Side-chain variants of a minibinder against an Actinomycetes octanoyltransferase

The binder covered a surface of the Actinomycetes octanoyltransferase made up of an exposed strand, the beginning of a neighboring helix and several glycine-containing loops. Valines gave this surface a hydrophobic patch, with charged side chains around it. The binder was a 91-residue, largely helical protein with a short strand that paired with the target's. All structures and binding effects described here were computed, and would need confirmation by experiment.

Target sequence: MRVMRLGREVDYQQAWALQRRLHDEVVEGGEDALLLLEHASVLTAGTSTRESDLPLDGSPVVRVDRGGRITWHGPGQLVAYPIVRIGELGVVDWVRRLEQAVIDVLRPLGLDAERVPGRAGVWLRGDGSPLARDAKLAQVGVRVAAGVSMHGVAVNVDPDLSEFARIVPCGITDADVTSIAARLGSAPSVEEVGDAFADALIALGVAAIPAASARPVVAA

Starting binder sequence: MRRRRAFSEADERLMRRFQALAEAEMSEESRARRRQLREEAAADGEEAYFIDSEALDRLREVLEANPDDPLRDEFANDMRGPDPDFKLRRV

The predicted pose of the binder on its target:
Amino acid sequence: MRVMRLGREVDYQQAWALQRRLHDEVVEGGEDALLLLEHASVLTAGTSTRESDLPLDGSPVVRVDRGGRITWHGPGQLVAYPIVRIGELGVVDWVRRLEQAVIDVLRPLGLDAERVPGRAGVWLRGDGSPLARDAKLAQVGVRVAAGVSMHGVAVNVDPDLSEFARIVPCGITDADVTSIAARLGSAPSVEEVGDAFADALIALGVAAIPAASARPVVAA
Amino acid sequence: MRRRRAFSEADERLMRRFQALAEAEMSEESRARRRQLREEAAADGEEAYFIDSEALDRLREVLEANPDDPLRDEFANDMRGPDPDFKLRRV
Repeated sequence: MRVMRLGREVDYQQAWALQRRLHDEVVEGGEDALLLLEHASVLTAGTSTRESDLPLDGSPVVRVDRGGRITWHGPGQLVAYPIVRIGELGVVDWVRRLEQAVIDVLRPLGLDAERVPGRAGVWLRGDGSPLARDAKLAQVGVRVAAGVSMHGVAVNVDPDLSEFARIVPCGITDADVTSIAARLGSAPSVEEVGDAFADALIALGVAAIPAASARPVVAA
Repeated sequence: MRRRRAFSEADERLMRRFQALAEAEMSEESRARRRQLREEAAADGEEAYFIDSEALDRLREVLEANPDDPLRDEFANDMRGPDPDFKLRRV
């Protein structure tokens, strides 16, 4: 698995085009890839998006071919795109490994994150009171075709969480959105969280291949 | 060879059932969009699946409510934590 670090302010359409090229290469027997990046601020609508999810202020939305509903990407959010042949795992186990990798990244930071039954993504549990609700920290949504995954996960490291106020995240009105920085008062860099996520995927059985840095040559 | 087989037949049945359950609760607009994206993938000889954590939770709920479903054991096996000694294969 080749790790490609694309940096910050990455254009969504350019990263999406790169994912399609790598997907085609992996389908043809090429090396698996993991893209690590931060997008320029964007709203994306996955295939499960409902009309009621759309921005209240009419902000532009990119319709995309991943699982899930509407979300935001932007500075301070890790985006990880594993372009991986998943074959024997099946799609259910693949999504579980993505969720578990996020949980395993967060645990050493002192964040006891988990899946919440009936809710998408990775969460920090509240205390059962209306004043300390469950809070979503990460999202998972993929497309799998010809046994190869595209898209992946988004982890809120230190974003401007007010960007989520324009949308109804996952149609959940009784829960919050949070970040590593919001819970701890500080966070590792997005790059450090991305590297930890890559290591967590390797530990969960996604084979490591010598990492390549996100150099200016996008196809390298 | 034309293309590699994506999944076992059991896994393909699980994924199709998974998508059907998720889509049953979608608007007609969302179902139409998914159908269009699957038709575009099919033009390239591919079957596309669109998965998220919410859809996974819905499938789990349905299978737990139906203990006689033949896919229940396969799904329960997938819902256990990953085996750290298992490696992905490129075959």

Each mutant was made from, and compared with, the best design up to that point, called the working design. All edits were in the binder.

The first mutant carried p.Arg33Tyr + p.Arg34Ala in the second helix. Arg33 lay against the like-charged target Arg63, and Arg34 hydrogen-bonded to target Thr47 and Ser48. The predicted outcome was no real change in binding, and the starting design was kept. Tyr33 still touched target Arg63, while Ala34 made no lasting contact. Relief of charge repulsion may have offset the lost hydrogen bonds.

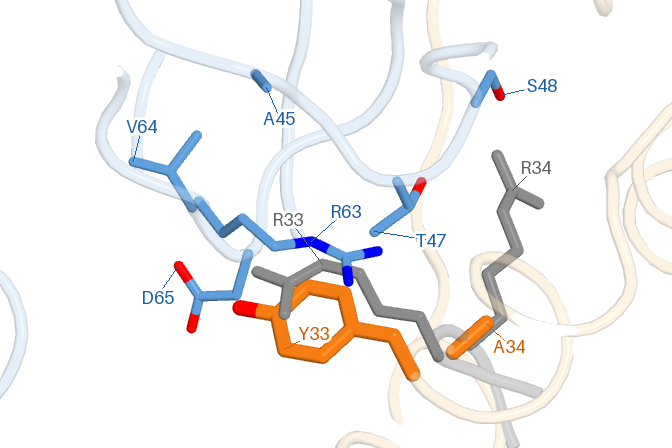
Close-up of p.Arg33Tyr + p.Arg34Ala, with old side chains gray, new ones orange and target residues, including Thr47, Ser48 and Arg63, blue. Only one of the repeated predictions is pictured each time, with dashes for its possible hydrogen bonds; the description keeps to bonds found in a majority of the models.

The edit p.Pro82Val replaced a fourth-helix proline that had no stable contact with the target. Modeling suggested that the binder gained affinity, and this mutant became the working design. Val82 rested against Arg96, Arg97 and Gln100 of the target helix, and binder Met79 now reached target Val92. Valine probably covered the aliphatic stems of those long polar side chains, and removing proline may also have steadied the binder's helix.

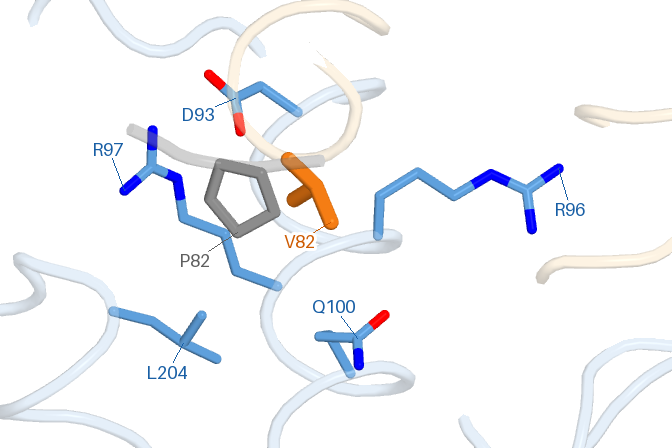
The p.Pro82Val site beside target Arg96, Arg97 and Gln100.

In p.Ala48Phe + p.Val82Tyr, the new valine was exchanged together with a loop alanine that only grazed target residues 143 to 145. After these edits, the binder was predicted to bind far more loosely, and neither was kept. Phe48 touched target Ala145, while Tyr82 contacted target Arg96 and Gln100 and hydrogen-bonded to Arg115. The contacts did not explain the loss, although either ring may have been too bulky for its site.

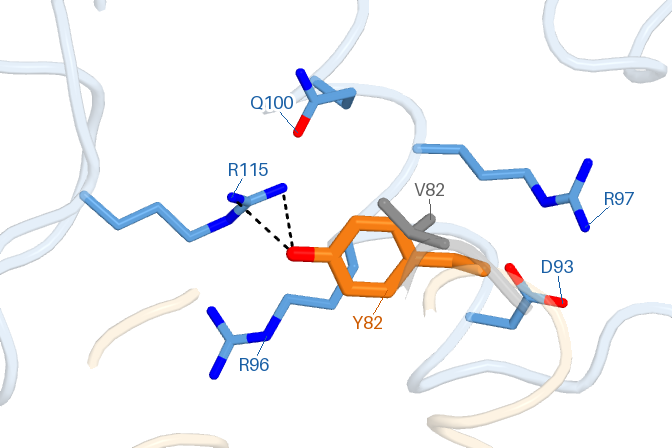
The p.Val82Tyr site with target Arg96, Gln100 and Arg115.

The next mutant combined p.Arg34Asn + p.Glu54Phe. Arg34 bonded to target Thr47 and Ser48, and Glu54, in the third helix, touched target Ala120. Computed target engagement was comparable to that of the working design, which stayed unchanged. Asn34 bonded to the backbone of target Thr47, and Phe54 lay over target Gly118 and Ala120. These loop contacts apparently substituted for the old ones without a net benefit.

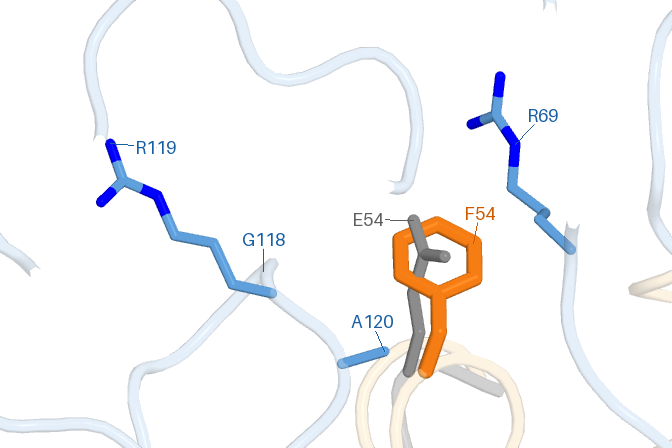
The p.Glu54Phe site near target Gly118, Arg119 and Ala120.

The edit p.Asp78Gln altered a fourth-helix residue that sat against target Val92 and Asp93. Put simply, it made the modeled binder stick more tightly, and it was carried forward. Gln78 hydrogen-bonded to the backbone of target Val91, Val92 and Asp93, and binder Asp11 gained a bond to the Val91 backbone. The first turn of a helix exposes unpaired backbone groups, which the longer glutamine probably reached more easily. It also removed a negative charge from beside target Asp93.

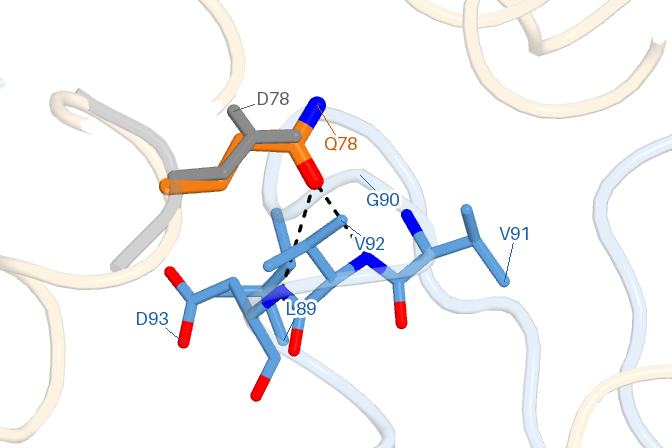
The p.Asp78Gln site with target Gly90, Val91, Val92 and Asp93.

The pair p.Phe50Trp + p.Leu56Ile changed two hydrophobic residues. Phe50, on the binder's strand, lay among target Thr47, Asp65, Arg66 and Arg143, and Leu56, in the third helix, met target Val92, Val95 and Arg96. Adding these edits was expected to tighten binding, and both entered the working design. Each new residue kept the same partners, and Trp50 added a hydrogen bond to the backbone of target Asp65. The indole's hydrogen-bond donor or a better fit of isoleucine against the valines could have been responsible.

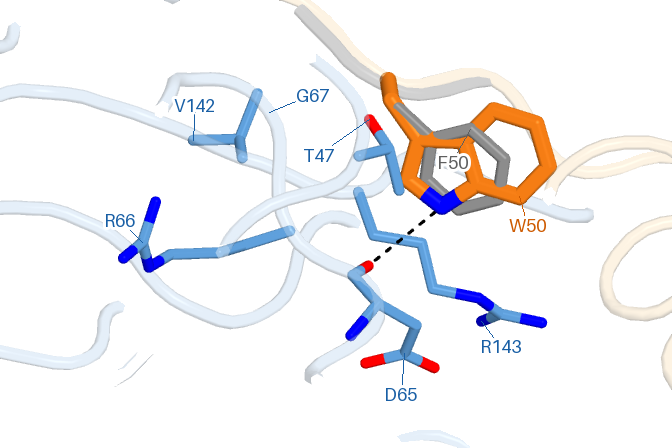
The p.Phe50Trp site among target Thr47, Asp65, Arg66 and Arg143.

The edit p.Glu47Arg reversed the charge of a loop residue in marginal contact with target Val144, Ala145 and Ala146. The computed outcome was essentially unchanged binding, and the edit was set aside. Arg47 remained just as peripheral, presumably because neither charge had a partner there.

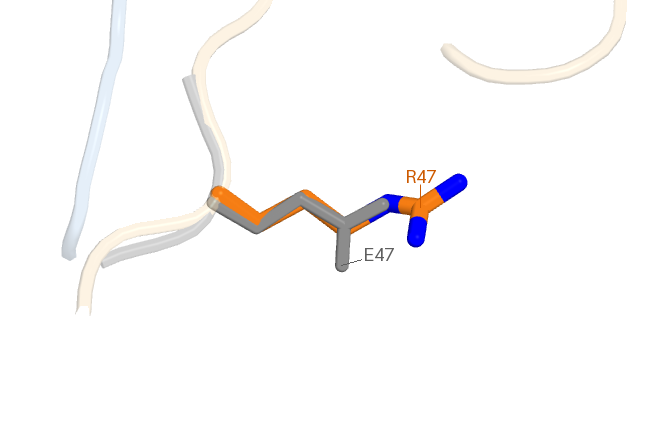
The p.Glu47Arg site, with no target residue near enough to be drawn.

In p.Arg34Pro + p.Ile51Glu, the arginine bonded to target Thr47 and Ser48 was replaced along with a strand isoleucine that covered target Val91 and Val95. Modeling suggested a large loss of affinity, and the mutant was dropped. Pro34 scarcely reached target Thr47. Glu51 kept the backbone pairing with target Val142 but lost Val95, and binder Asp11 lost its hold on target Gly90 and Val91. A charge on the hydrophobic patch and a proline within a helix were both plausible causes.

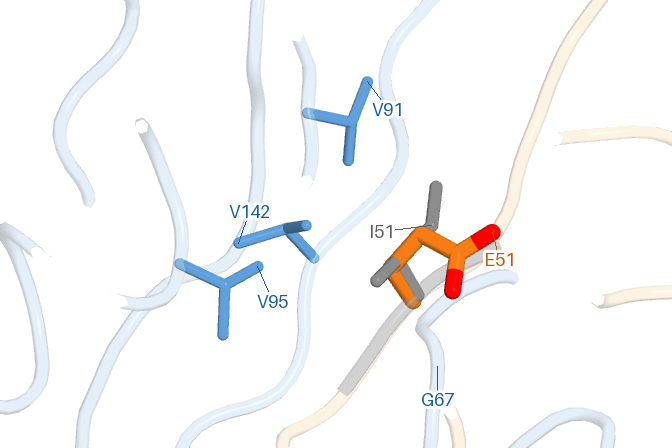
The p.Ile51Glu site with target Val91, Val95 and Val142.

The edit p.Asp52His changed the loop residue following the strand, which hydrogen-bonded to the backbone of target Gly68. After this edit, the binder was predicted to bind more loosely, so Asp52 stayed. His52 lay against target Gly67 and Gly68 without that bond, and binder Arg34 lost bonds to target Ser48 and the Thr47 backbone. The Gly68 bond had also disappeared in the favorable p.Pro82Val mutant, so added bulk or lost charge seemed the likelier cause.

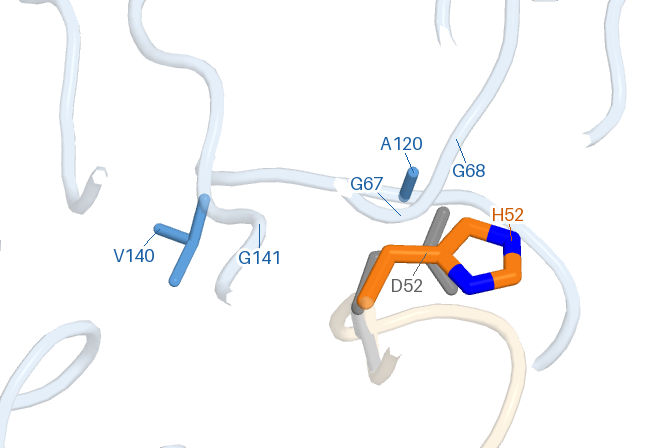
The p.Asp52His site beside target Gly67 and Gly68.

Another mutant joined p.Phe18Met + p.Asp44Arg. Phe18, in the first helix, touched target Val92, whereas Asp44, in the second, had no consistent target partner. Predicted engagement improved relative to the working design, and both edits were adopted. Met18 only brushed target Val91 and Val92, while Arg44 formed a salt bridge with target Asp24. That charge pair offered a plausible explanation, but neither edit was tested alone.

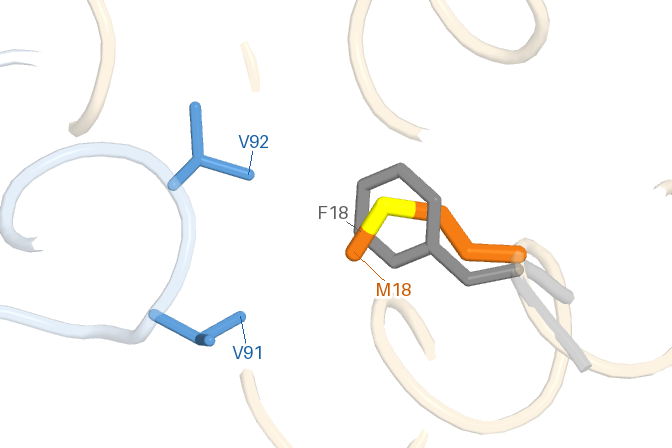
The p.Phe18Met site near target Val91 and Val92.

In p.Arg4Gln + p.Asp57Glu, the first edit fell on a loop residue without lasting target contact. Asp57, in the third helix, formed a salt bridge with target Arg96, touched Pro117 and bonded to the Gly118 backbone. In short, the modeled binder stuck about as before, and neither edit was retained. Gln4 stayed unengaged, and Glu57 preserved both polar interactions, which probably accounted for the similar result.

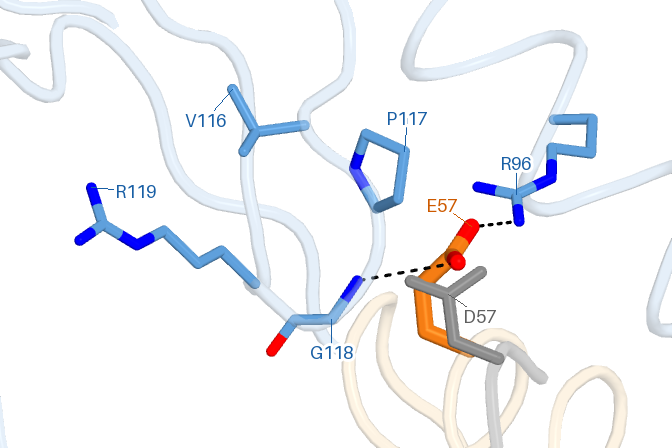
The p.Asp57Glu site with target Arg96, Pro117 and Gly118.

The edit p.Phe7Gln removed a loop aromatic that lay against target Ile86 and residues 144 to 147. Adding it was expected to make little difference to binding, and Phe7 was kept. Gln7 made no persistent contact, while binder Met15 reached target Val144. That contact may have compensated, or the ring may have contributed less than its packing implied.

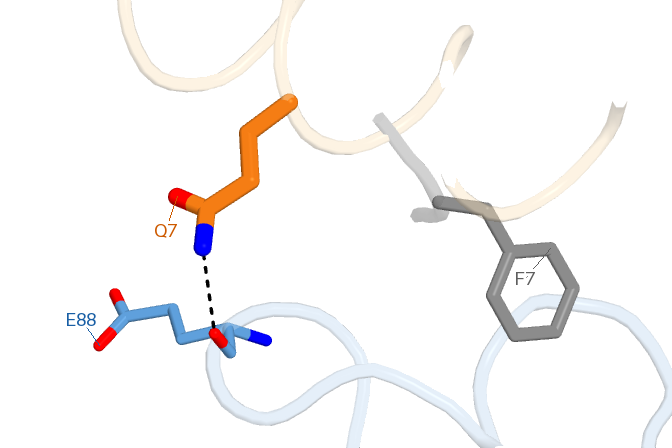
The p.Phe7Gln site and target Glu88, with the old binder laid onto the new pose.

The pair p.Ala48Pro + p.Trp50Phe altered a loop alanine now touching target Arg143 and reverted the tryptophan bonded to target Asp65. The predicted outcome was no appreciable change in binding, and the working design stood. Pro48 kept the alanine's contact, and Phe50 kept the tryptophan's packing without its hydrogen bond. That bond therefore appeared dispensable, unless a stiffer loop made up for its loss.

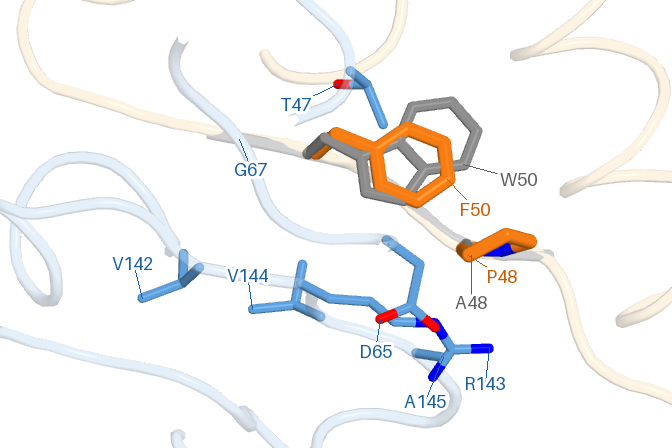
The p.Ala48Pro + p.Trp50Phe sites with target Thr47, Asp65 and Arg143.

In p.Asp52Arg + p.Gln78Val, both original residues bonded to target backbone, Asp52 at Gly68 and Gln78 at residues 91 to 93. Modeling suggested that the binder lost much of its affinity, and the edits were discarded. The binder could not be placed reliably on the target, so no new contacts could be assigned. Arginine may have fitted poorly where histidine had also been unfavorable, and valine's side chain could not supply glutamine's hydrogen bonds.

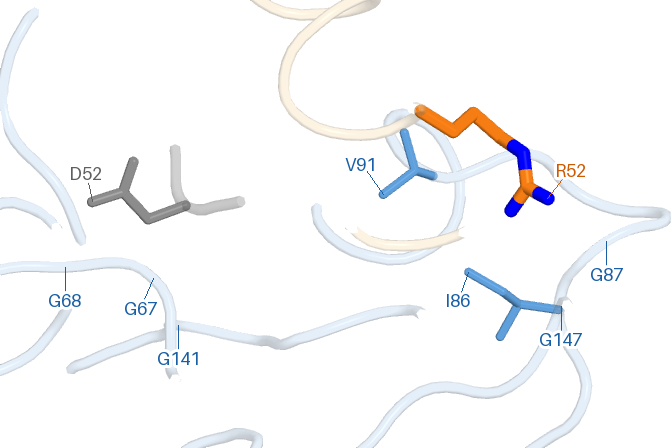
The p.Asp52Arg site near target Gly67 and Gly68, with the mutant laid onto the earlier design's pose.

The edit p.Asp57Leu replaced the carboxylate that engaged target Arg96 and the Gly118 backbone. After it, the binder was predicted to bind as before, and Asp57 remained. Leu57 lost both polar interactions and leaned on target Gly118 and Arg119. Nonpolar contact may have balanced the loss, since surface salt bridges compete with water and often add little.

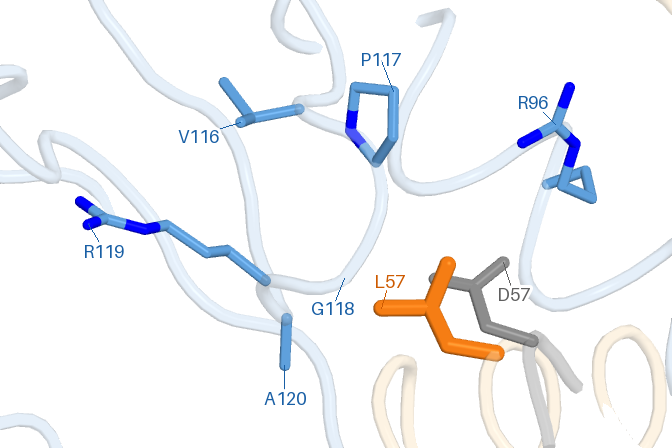
The p.Asp57Leu site with target Arg96, Gly118 and Arg119.

The best design overall carried p.Phe18Met + p.Asp44Arg + p.Phe50Trp + p.Leu56Ile + p.Asp78Gln + p.Pro82Val. Its predicted binding ranked far above that of the starting design, and its interface was modeled with confidence.

Final binder sequence: MRRRRAFSEADERLMRRMQALAEAEMSEESRARRRQLREEAAARGEEAYWIDSEAIDRLREVLEANPDDPLRDEFANQMRGVDPDFKLRRV

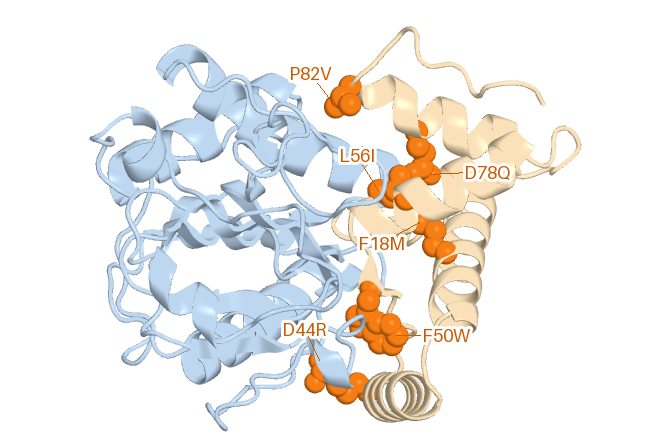
The whole final complex, with the target pale blue, the binder pale orange and side chains that differ from the start as orange spheres.

Overall, the predictions favored a binder that paired its residues 49 and 51 with the backbone of target Val144 and Val142 and covered the start of the adjacent helix. The clearest support, from single edits, was for a neutral hydrogen-bonding glutamine at binder position 78, a compact valine at 82 and a small aspartate at 52. The best design also had an aromatic ring at 50, aliphatic side chains at 51 and 56 against the target valines, and a positive charge at 44 facing target Asp24, although these were tested only in paired edits. Binder positions 4, 7, 33, 47, 54 and 57 tolerated the substitutions tried, and 34 accepted alanine or asparagine. The predictions disfavored larger, non-acidic residues at 52 and, with less certainty about each edit's share, a charge at 51, proline at 34, valine at 78 and bulky rings at 48 or 82.